The target is a DUF4440 domain-containing protein from Bacteroidota.

Target sequence: MKYFFVLILLGSLTANAQKEEENVKTPIQALFDGMRKADTALMRSSFAPNAQLQTIAKNKEGQMIVRSENIEEFIVSVAKAKEGALDERIKYDAIKIDADLASVWTPYQFYYNSAFSHCGVNSFQLVRLNGQWKIQYIIDTRRKQGCEGQ

Starting minibinder: QEFDEEFFEELLEVLKEYDPEIYEYFKGYEDEENFIELLAEYLKEKGIDPIDLYLKLRFTGSIDEEFLEEFKEFLEENQ

Co-folded model of the target and the binder:
Amino acid sequence: MKYFFVLILLGSLTANAQKEEENVKTPIQALFDGMRKADTALMRSSFAPNAQLQTIAKNKEGQMIVRSENIEEFIVSVAKAKEGALDERIKYDAIKIDADLASVWTPYQFYYNSAFSHCGVNSFQLVRLNGQWKIQYIIDTRRKQGCEGQ
Amino acid sequence: QEFDEEFFEELLEVLKEYDPEIYEYFKGYEDEENFIELLAEYLKEKGIDPIDLYLKLRFTGSIDEEFLEEFKEFLEENQ
């Protein structure tokens, strides 16, 4: 009897955790589906107010810098692309959730016009606002070498 | 307007996907003051949409923000 009640409670906790992980993925999928479709409304729906997008890249002097993107300018640039041109393919390597905060680590491979371009990792911070997960922050890396399966 | 040699070589490698002759045509232009204007004129002559190249550089390359912003501004002024 005692162990039977423990197993029931444990099963309910794991089911709730799996559901919340899927909820955290929703805005991330919306972002990349939006990019793939050149769908600005879908992309905007993925972001929290005052969200920030950054990339670790080299400048033209060869120095490593952190480049900040204006979210609206980013979305407008995507809208200029042909549907299917911008294809980021991700894996969910880690999802960590504490209350209304989530951190997600997604290795990615980027395809431009169906040709492999580069890989890296996206580091996401998400917030739950009014019961909905939104992207608050992204920073990513880019490299052309050492990409899995390429 | 001064490019690091490694950065400029990477830029030319990206440009090669649109026209294999670009590399030889622009090799040695890393110090050219009006490079963006010359590039845009070259692309138009070849029938290559400069906006599509801008998107490729923005999303696939290690191209710095100053060059990308300068290229975007040039396209907006000449469209």

All structures here are predicted, and each outcome comes from scoring the modelled interface, not from a measurement.

The first mutant combines Glu2Gln and Arg58Glu in the binder, and it ranks about level with the starting design, which remains the baseline. Position 2 hardly reaches the target either way. Arg58, on helix 4, forms a salt bridge with target Glu69, and glutamate replaces that attraction with a like-charge pairing. It does keep a hydrogen bond to target Ser77 and adds a backbone one to target Arg142, which may offset the cost.

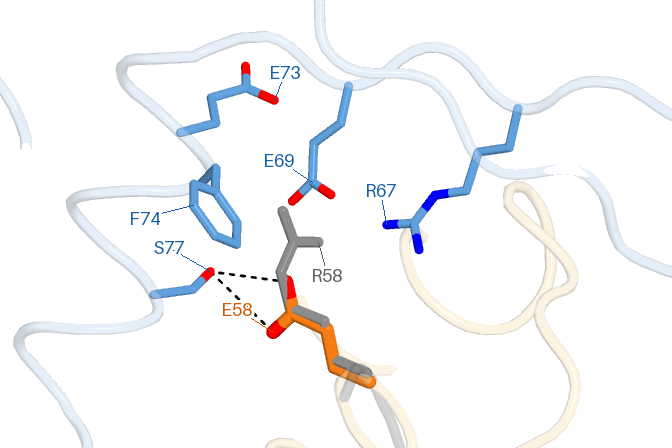
Arg58Glu beside target Arg67, Glu69 and Ser77, with the old side chain in gray, the new one in orange and target residues in blue. Only one of the repeated predictions is pictured each time, with dashes for its possible hydrogen bonds; the text counts only contacts that most of the models share.

Asp64Tyr with Glu66Gly is predicted to be tolerated, with no real gain, so the baseline stays. In the binder, loop residue Asp64 rests against target Asn59 and Lys60, while Glu66 on helix 5 pairs with that lysine. Both acids also sit near target Glu61. Neither replacement holds a contact, so the lost attraction and the relieved repulsion may roughly cancel.

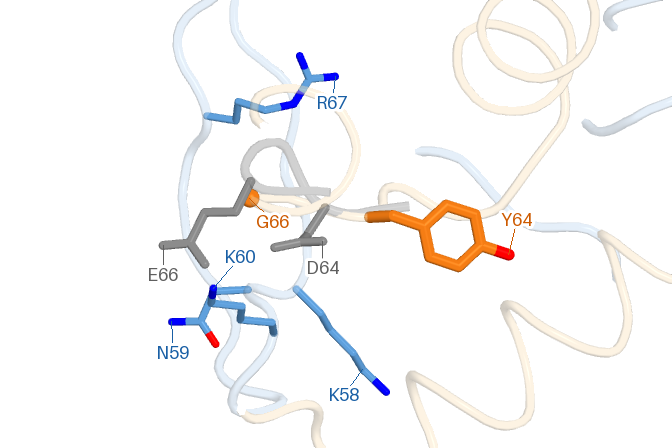
Asp64Tyr and Glu66Gly with target Lys58, Asn59, Lys60 and Arg67.

Tyr54Trp plus Ser62Asn comes out ahead in the prediction and becomes the baseline. On helix 4, tyrosine only grazes target Ser77, whereas the larger indole lies against it. In the following loop, serine's marginal contact with target Lys58 gives way to asparagine packing against target Ala57. Both replacements plausibly fill space better, though this mutant cannot separate their contributions.

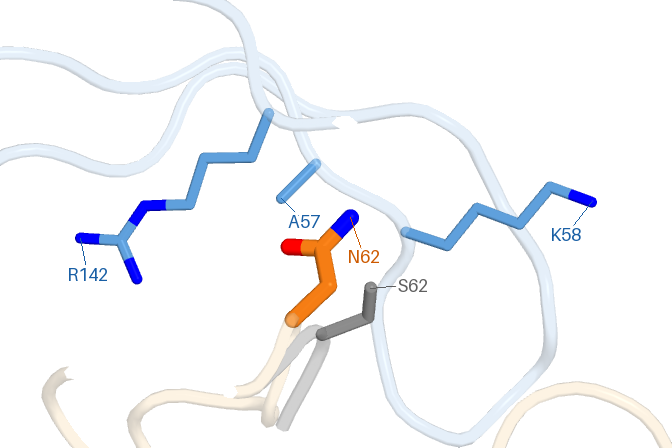
Ser62Asn near target Ala57, Lys58 and Arg142.

Asp4Pro, in the binder's N-terminal loop, is superior by the score and is kept. Aspartate makes a backbone hydrogen bond with target Lys60 and touches target Glu61 and Gly62, while proline has no lasting contact. Elsewhere, binder Asn62 gains a hydrogen bond to target Arg67, but other interactions disappear, including the salt bridge from binder Glu6 to target Lys58. The contacts do not readily explain the gain, though proline may help by stiffening the approach to helix 1.

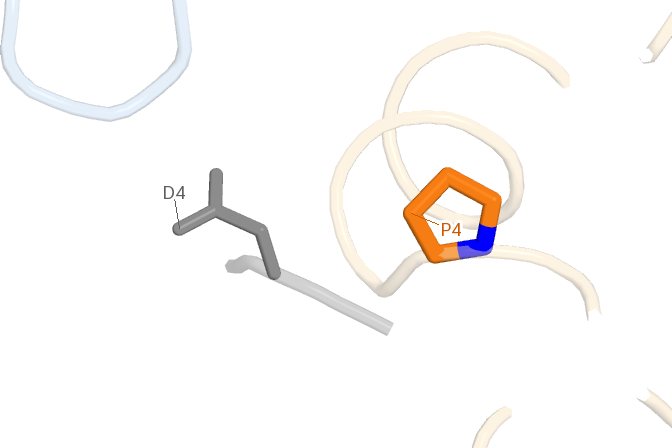
Asp4Pro, with the old binder superimposed on the new pose.

The reversion Trp54Tyr ranks worse, so tryptophan stays. The indole covers target Ser77 and Lys80, whereas tyrosine just brushes the serine. Binder Asn62 also loses its bond to target Arg67, although binder Phe7 regains contact with target Lys60. As a single change, this supports a contribution from tryptophan itself, probably through its broader packing surface.

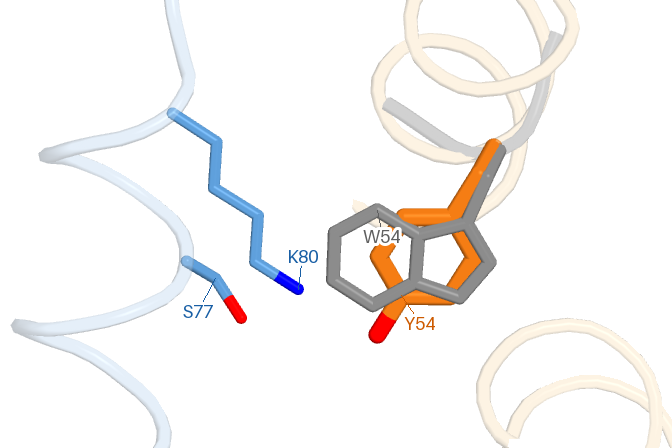
Trp54Tyr alongside target Ser77 and Lys80.

Phe59Ala, on helix 4, is predicted to be severely damaging and is dropped. Phenylalanine sits among target Phe74, Ser77, Val78, Leu86 and Phe110, a largely hydrophobic pocket. With alanine, the binder can no longer be placed reliably on the target. A methyl group presumably leaves too much of the pocket empty, which suggests that the ring anchors the interface.

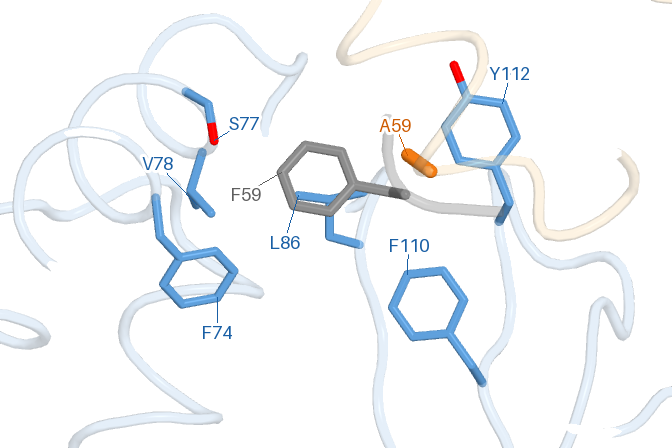
Phe59Ala with target Phe74, Val78, Leu86 and Phe110 among the surrounding residues.

The next mutant pairs Leu55Val with Arg58Lys, both on helix 4, and ranks better, making it the new baseline. Valine touches the same target residues as leucine: Lys80, Ala81 and Tyr112. Lysine preserves the salt bridge to target Glu69 but gives up arginine's packing against target Ser77. Binder Asp52 also gains a salt bridge to target Lys82. The smaller side chains may let the helix settle differently, but neither can take the credit alone.

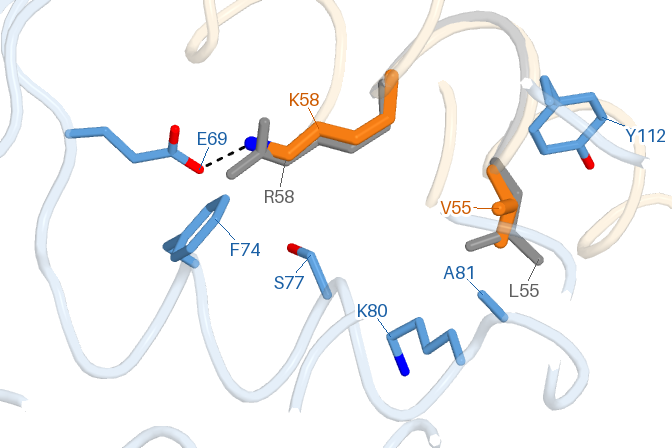
Leu55Val and Arg58Lys facing target Glu69, Ser77, Lys80, Ala81 and Tyr112.

Phe7Tyr and Val14Leu, together on helix 1, come out behind in the prediction, and neither is kept. Tyrosine reaches target Lys60, which phenylalanine does not in this baseline, while position 14 stays off the interface. Three contacts vanish elsewhere: binder Val55 with target Tyr112, binder Asn62 with target Arg67, and binder Lys72 with target Lys80. That pattern suggests an indirect shift in how the binder sits.

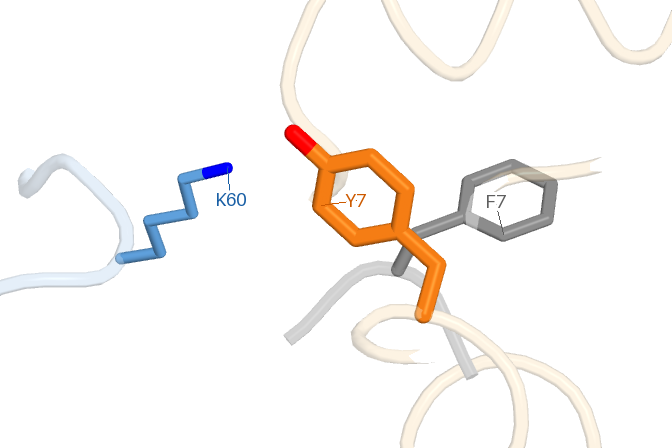
Phe7Tyr next to target Lys60.

Glu6Gln combined with Phe59Leu is far inferior by the score, leaving the baseline unchanged. Binder Glu6 normally leans on target Lys60 and binder Phe59 fills the hydrophobic pocket, but the mutant yields no trustworthy pose to compare. Given the alanine result, losing the ring is the likelier cause, since leucine is hydrophobic but smaller and not flat. A contribution from Glu6Gln cannot be excluded.

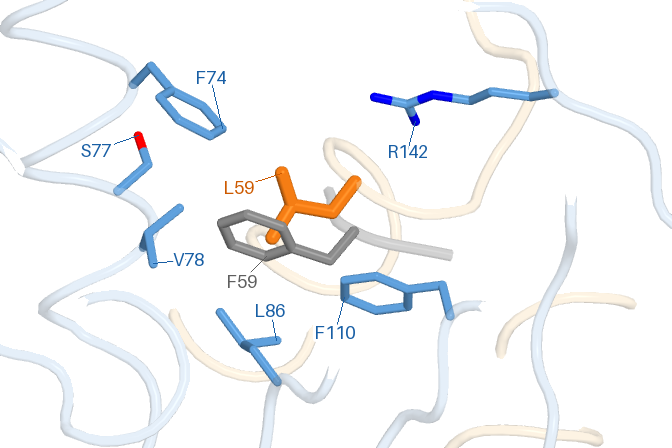
Phe59Leu amid target Phe74, Ser77, Val78, Leu86, Phe110 and Arg142.

With Phe59Trp and Asn62Asp, the design ranks worse, and both are discarded. Tryptophan still occupies the pocket, reaching target Met35 while losing target Ser77. Aspartate loses asparagine's hydrogen bond to target Arg67 and scarcely meets that residue, despite the complementary charge. An aromatic ring seems sufficient to preserve a modelled pose, but either the extra bulk or the loop change could explain the decline.

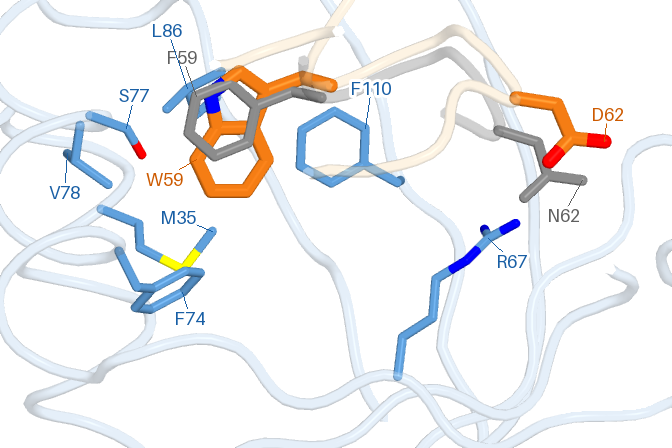
Phe59Trp and Asn62Asp with target Met35, Arg67, Phe74, Val78, Leu86 and Phe110.

Val14Leu on its own is predicted to be damaging, so valine remains. Neither side chain engages the target, and the only contact lost is between binder Glu6 and target Lys60. Leucine may disturb the packing of helix 1 within the binder. This mutation could therefore account for the earlier setback when it accompanied Phe7Tyr.

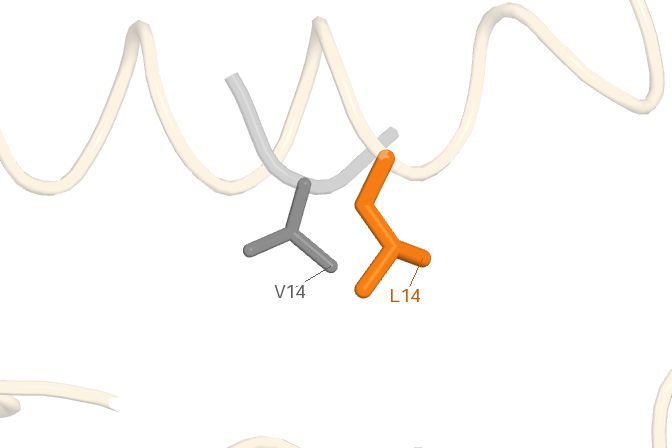
Val14Leu, with the old binder overlaid on the new pose.

Ile48Lys, in the loop before helix 4, and Leu75Ala, on helix 5, are jointly predicted to be advantageous and enter the baseline. Neither position has a stable target contact before or after. Binder Pro4 and Phe7 now meet target Lys60 in place of binder Glu6, and binder Lys58 gains a backbone hydrogen bond to target Arg142. Meanwhile, binder Val55 parts from target Tyr112, and binder Asn62 from target Arg67. The benefit appears indirect, and this mixed exchange does not clearly explain it.

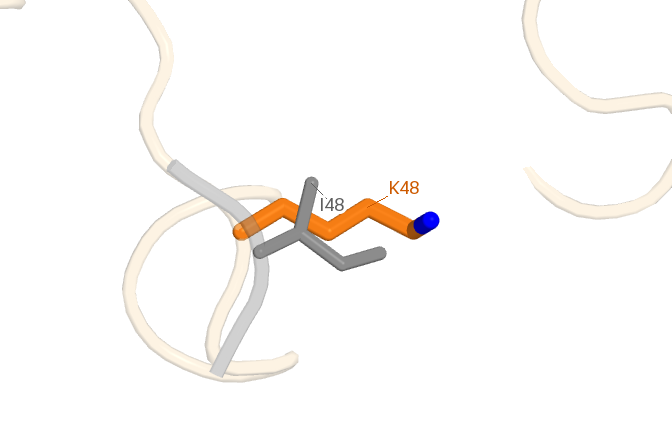
Ile48Lys, with no target residue close enough to show.

Glu65Lys, on helix 5, makes essentially no difference to the score and is not adopted. Glutamate lies against target Arg67, while lysine makes no persistent contact, as might be expected near another positive charge. The hydrogen bond from binder Asn62 to that arginine returns and may compensate.

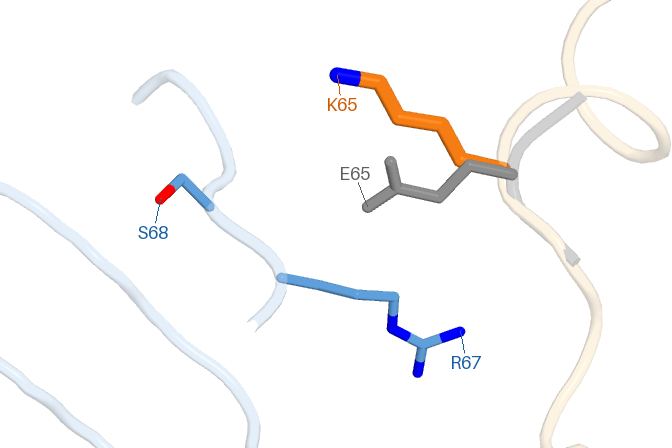
Glu65Lys near target Arg67 and Ser68.

Pairing Phe7Tyr with Tyr18Met on helix 1 is inferior by the score, so the baseline holds. Either ring at position 7 touches target Lys60, and position 18 stays out of contact. Some interactions appear elsewhere, including a backbone hydrogen bond from binder Asp52 to target Tyr112. However, binder Lys58, Asp64 and Glu65 lose their contacts with target Arg142, Lys60 and Arg67, respectively. Altered packing inside the binder is one possible cause.

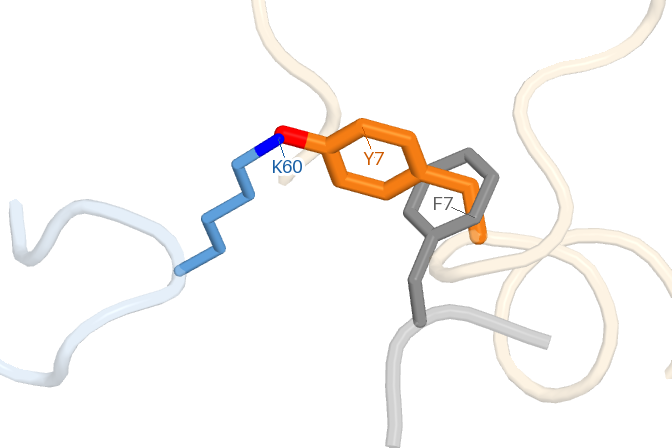
Phe7Tyr by target Lys60, with the old binder aligned to the new pose.

Lys56Tyr on helix 4 and Lys72Leu on helix 5 come out even in the prediction and are not carried forward. Tyrosine lies against target Tyr112 just as lysine does, and leucine makes fuller contact with target Lys80. These changes may be balanced by binder Lys58 losing both its packing against target Ser77 and its backbone bond to target Arg142.

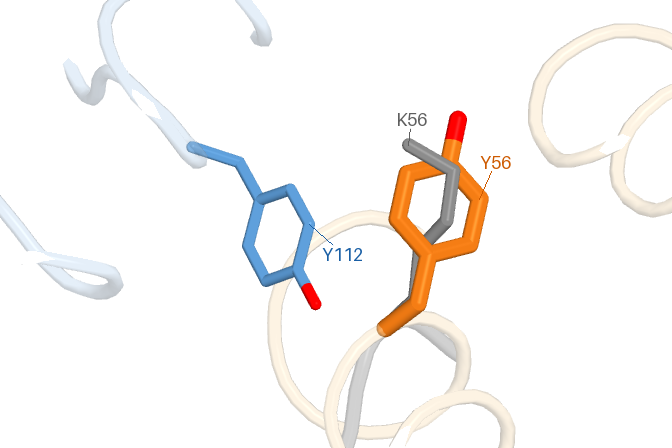
Lys56Tyr beside target Tyr112.

Phe7Tyr with Pro20Glu ranks about the same as the baseline, which is retained. Position 7 keeps its contact with target Lys60, and position 20, on helix 2, engages nothing on the target in either form. Target Arg67 trades packing with binder Glu65 for a hydrogen bond from binder Asn62. Tyrosine at position 7 thus looks roughly neutral, which points toward its partners in the earlier losses, although it is never tested alone.

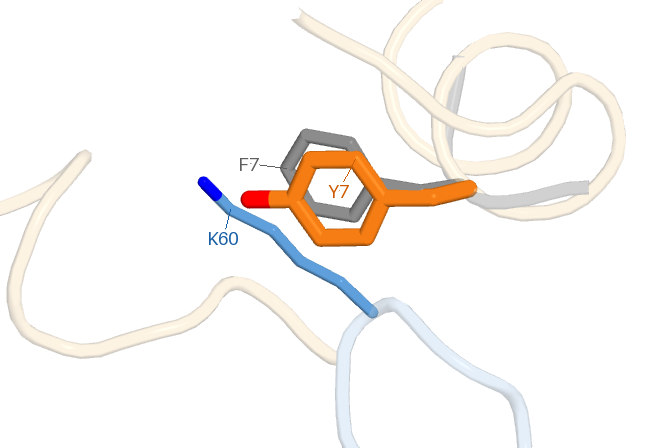
Phe7Tyr and the neighboring target Lys60.

The best design carries Asp4Pro, Ile48Lys, Tyr54Trp, Leu55Val, Arg58Lys, Ser62Asn and Leu75Ala. It ranks far better than the start, and its interface is predicted with confidence.

Final sequence: QEFPEEFFEELLEVLKEYDPEIYEYFKGYEDEENFIELLAEYLKEKGKDPIDLWVKLKFTGNIDEEFLEEFKEFAEENQ

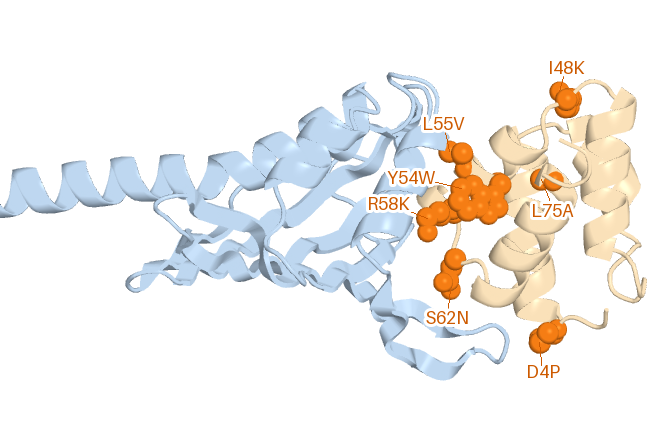
The final complex, with the target in pale blue, the binder in pale orange and side chains that differ from the start as orange spheres.

For this target, the predictions favor an interface built around binder helix 4. Phe59 is central, filling the pocket lined by target Val78, Leu86 and Phe110. Beside it, they favor a broad aromatic at position 54 over target Ser77 and Lys80. The best design also has a compact hydrophobic residue at 55, an acid at 52 opposite target Lys82, and lysine at 58 opposite target Glu69, although that last salt bridge appears dispensable. The following loop supplies hydrogen bonds, with a neutral asparagine at 62 reaching the backbone of target Lys58.

Away from this core, the predictions favor proline at binder position 4 and the combination of Lys48 and Ala75, while the acids at 64 to 66 appear replaceable. They argue against leucine at 14, the Phe7Tyr and Tyr18Met pair, the Phe59Trp and Asn62Asp pair and, most strongly, a smaller, nonaromatic side chain at 59.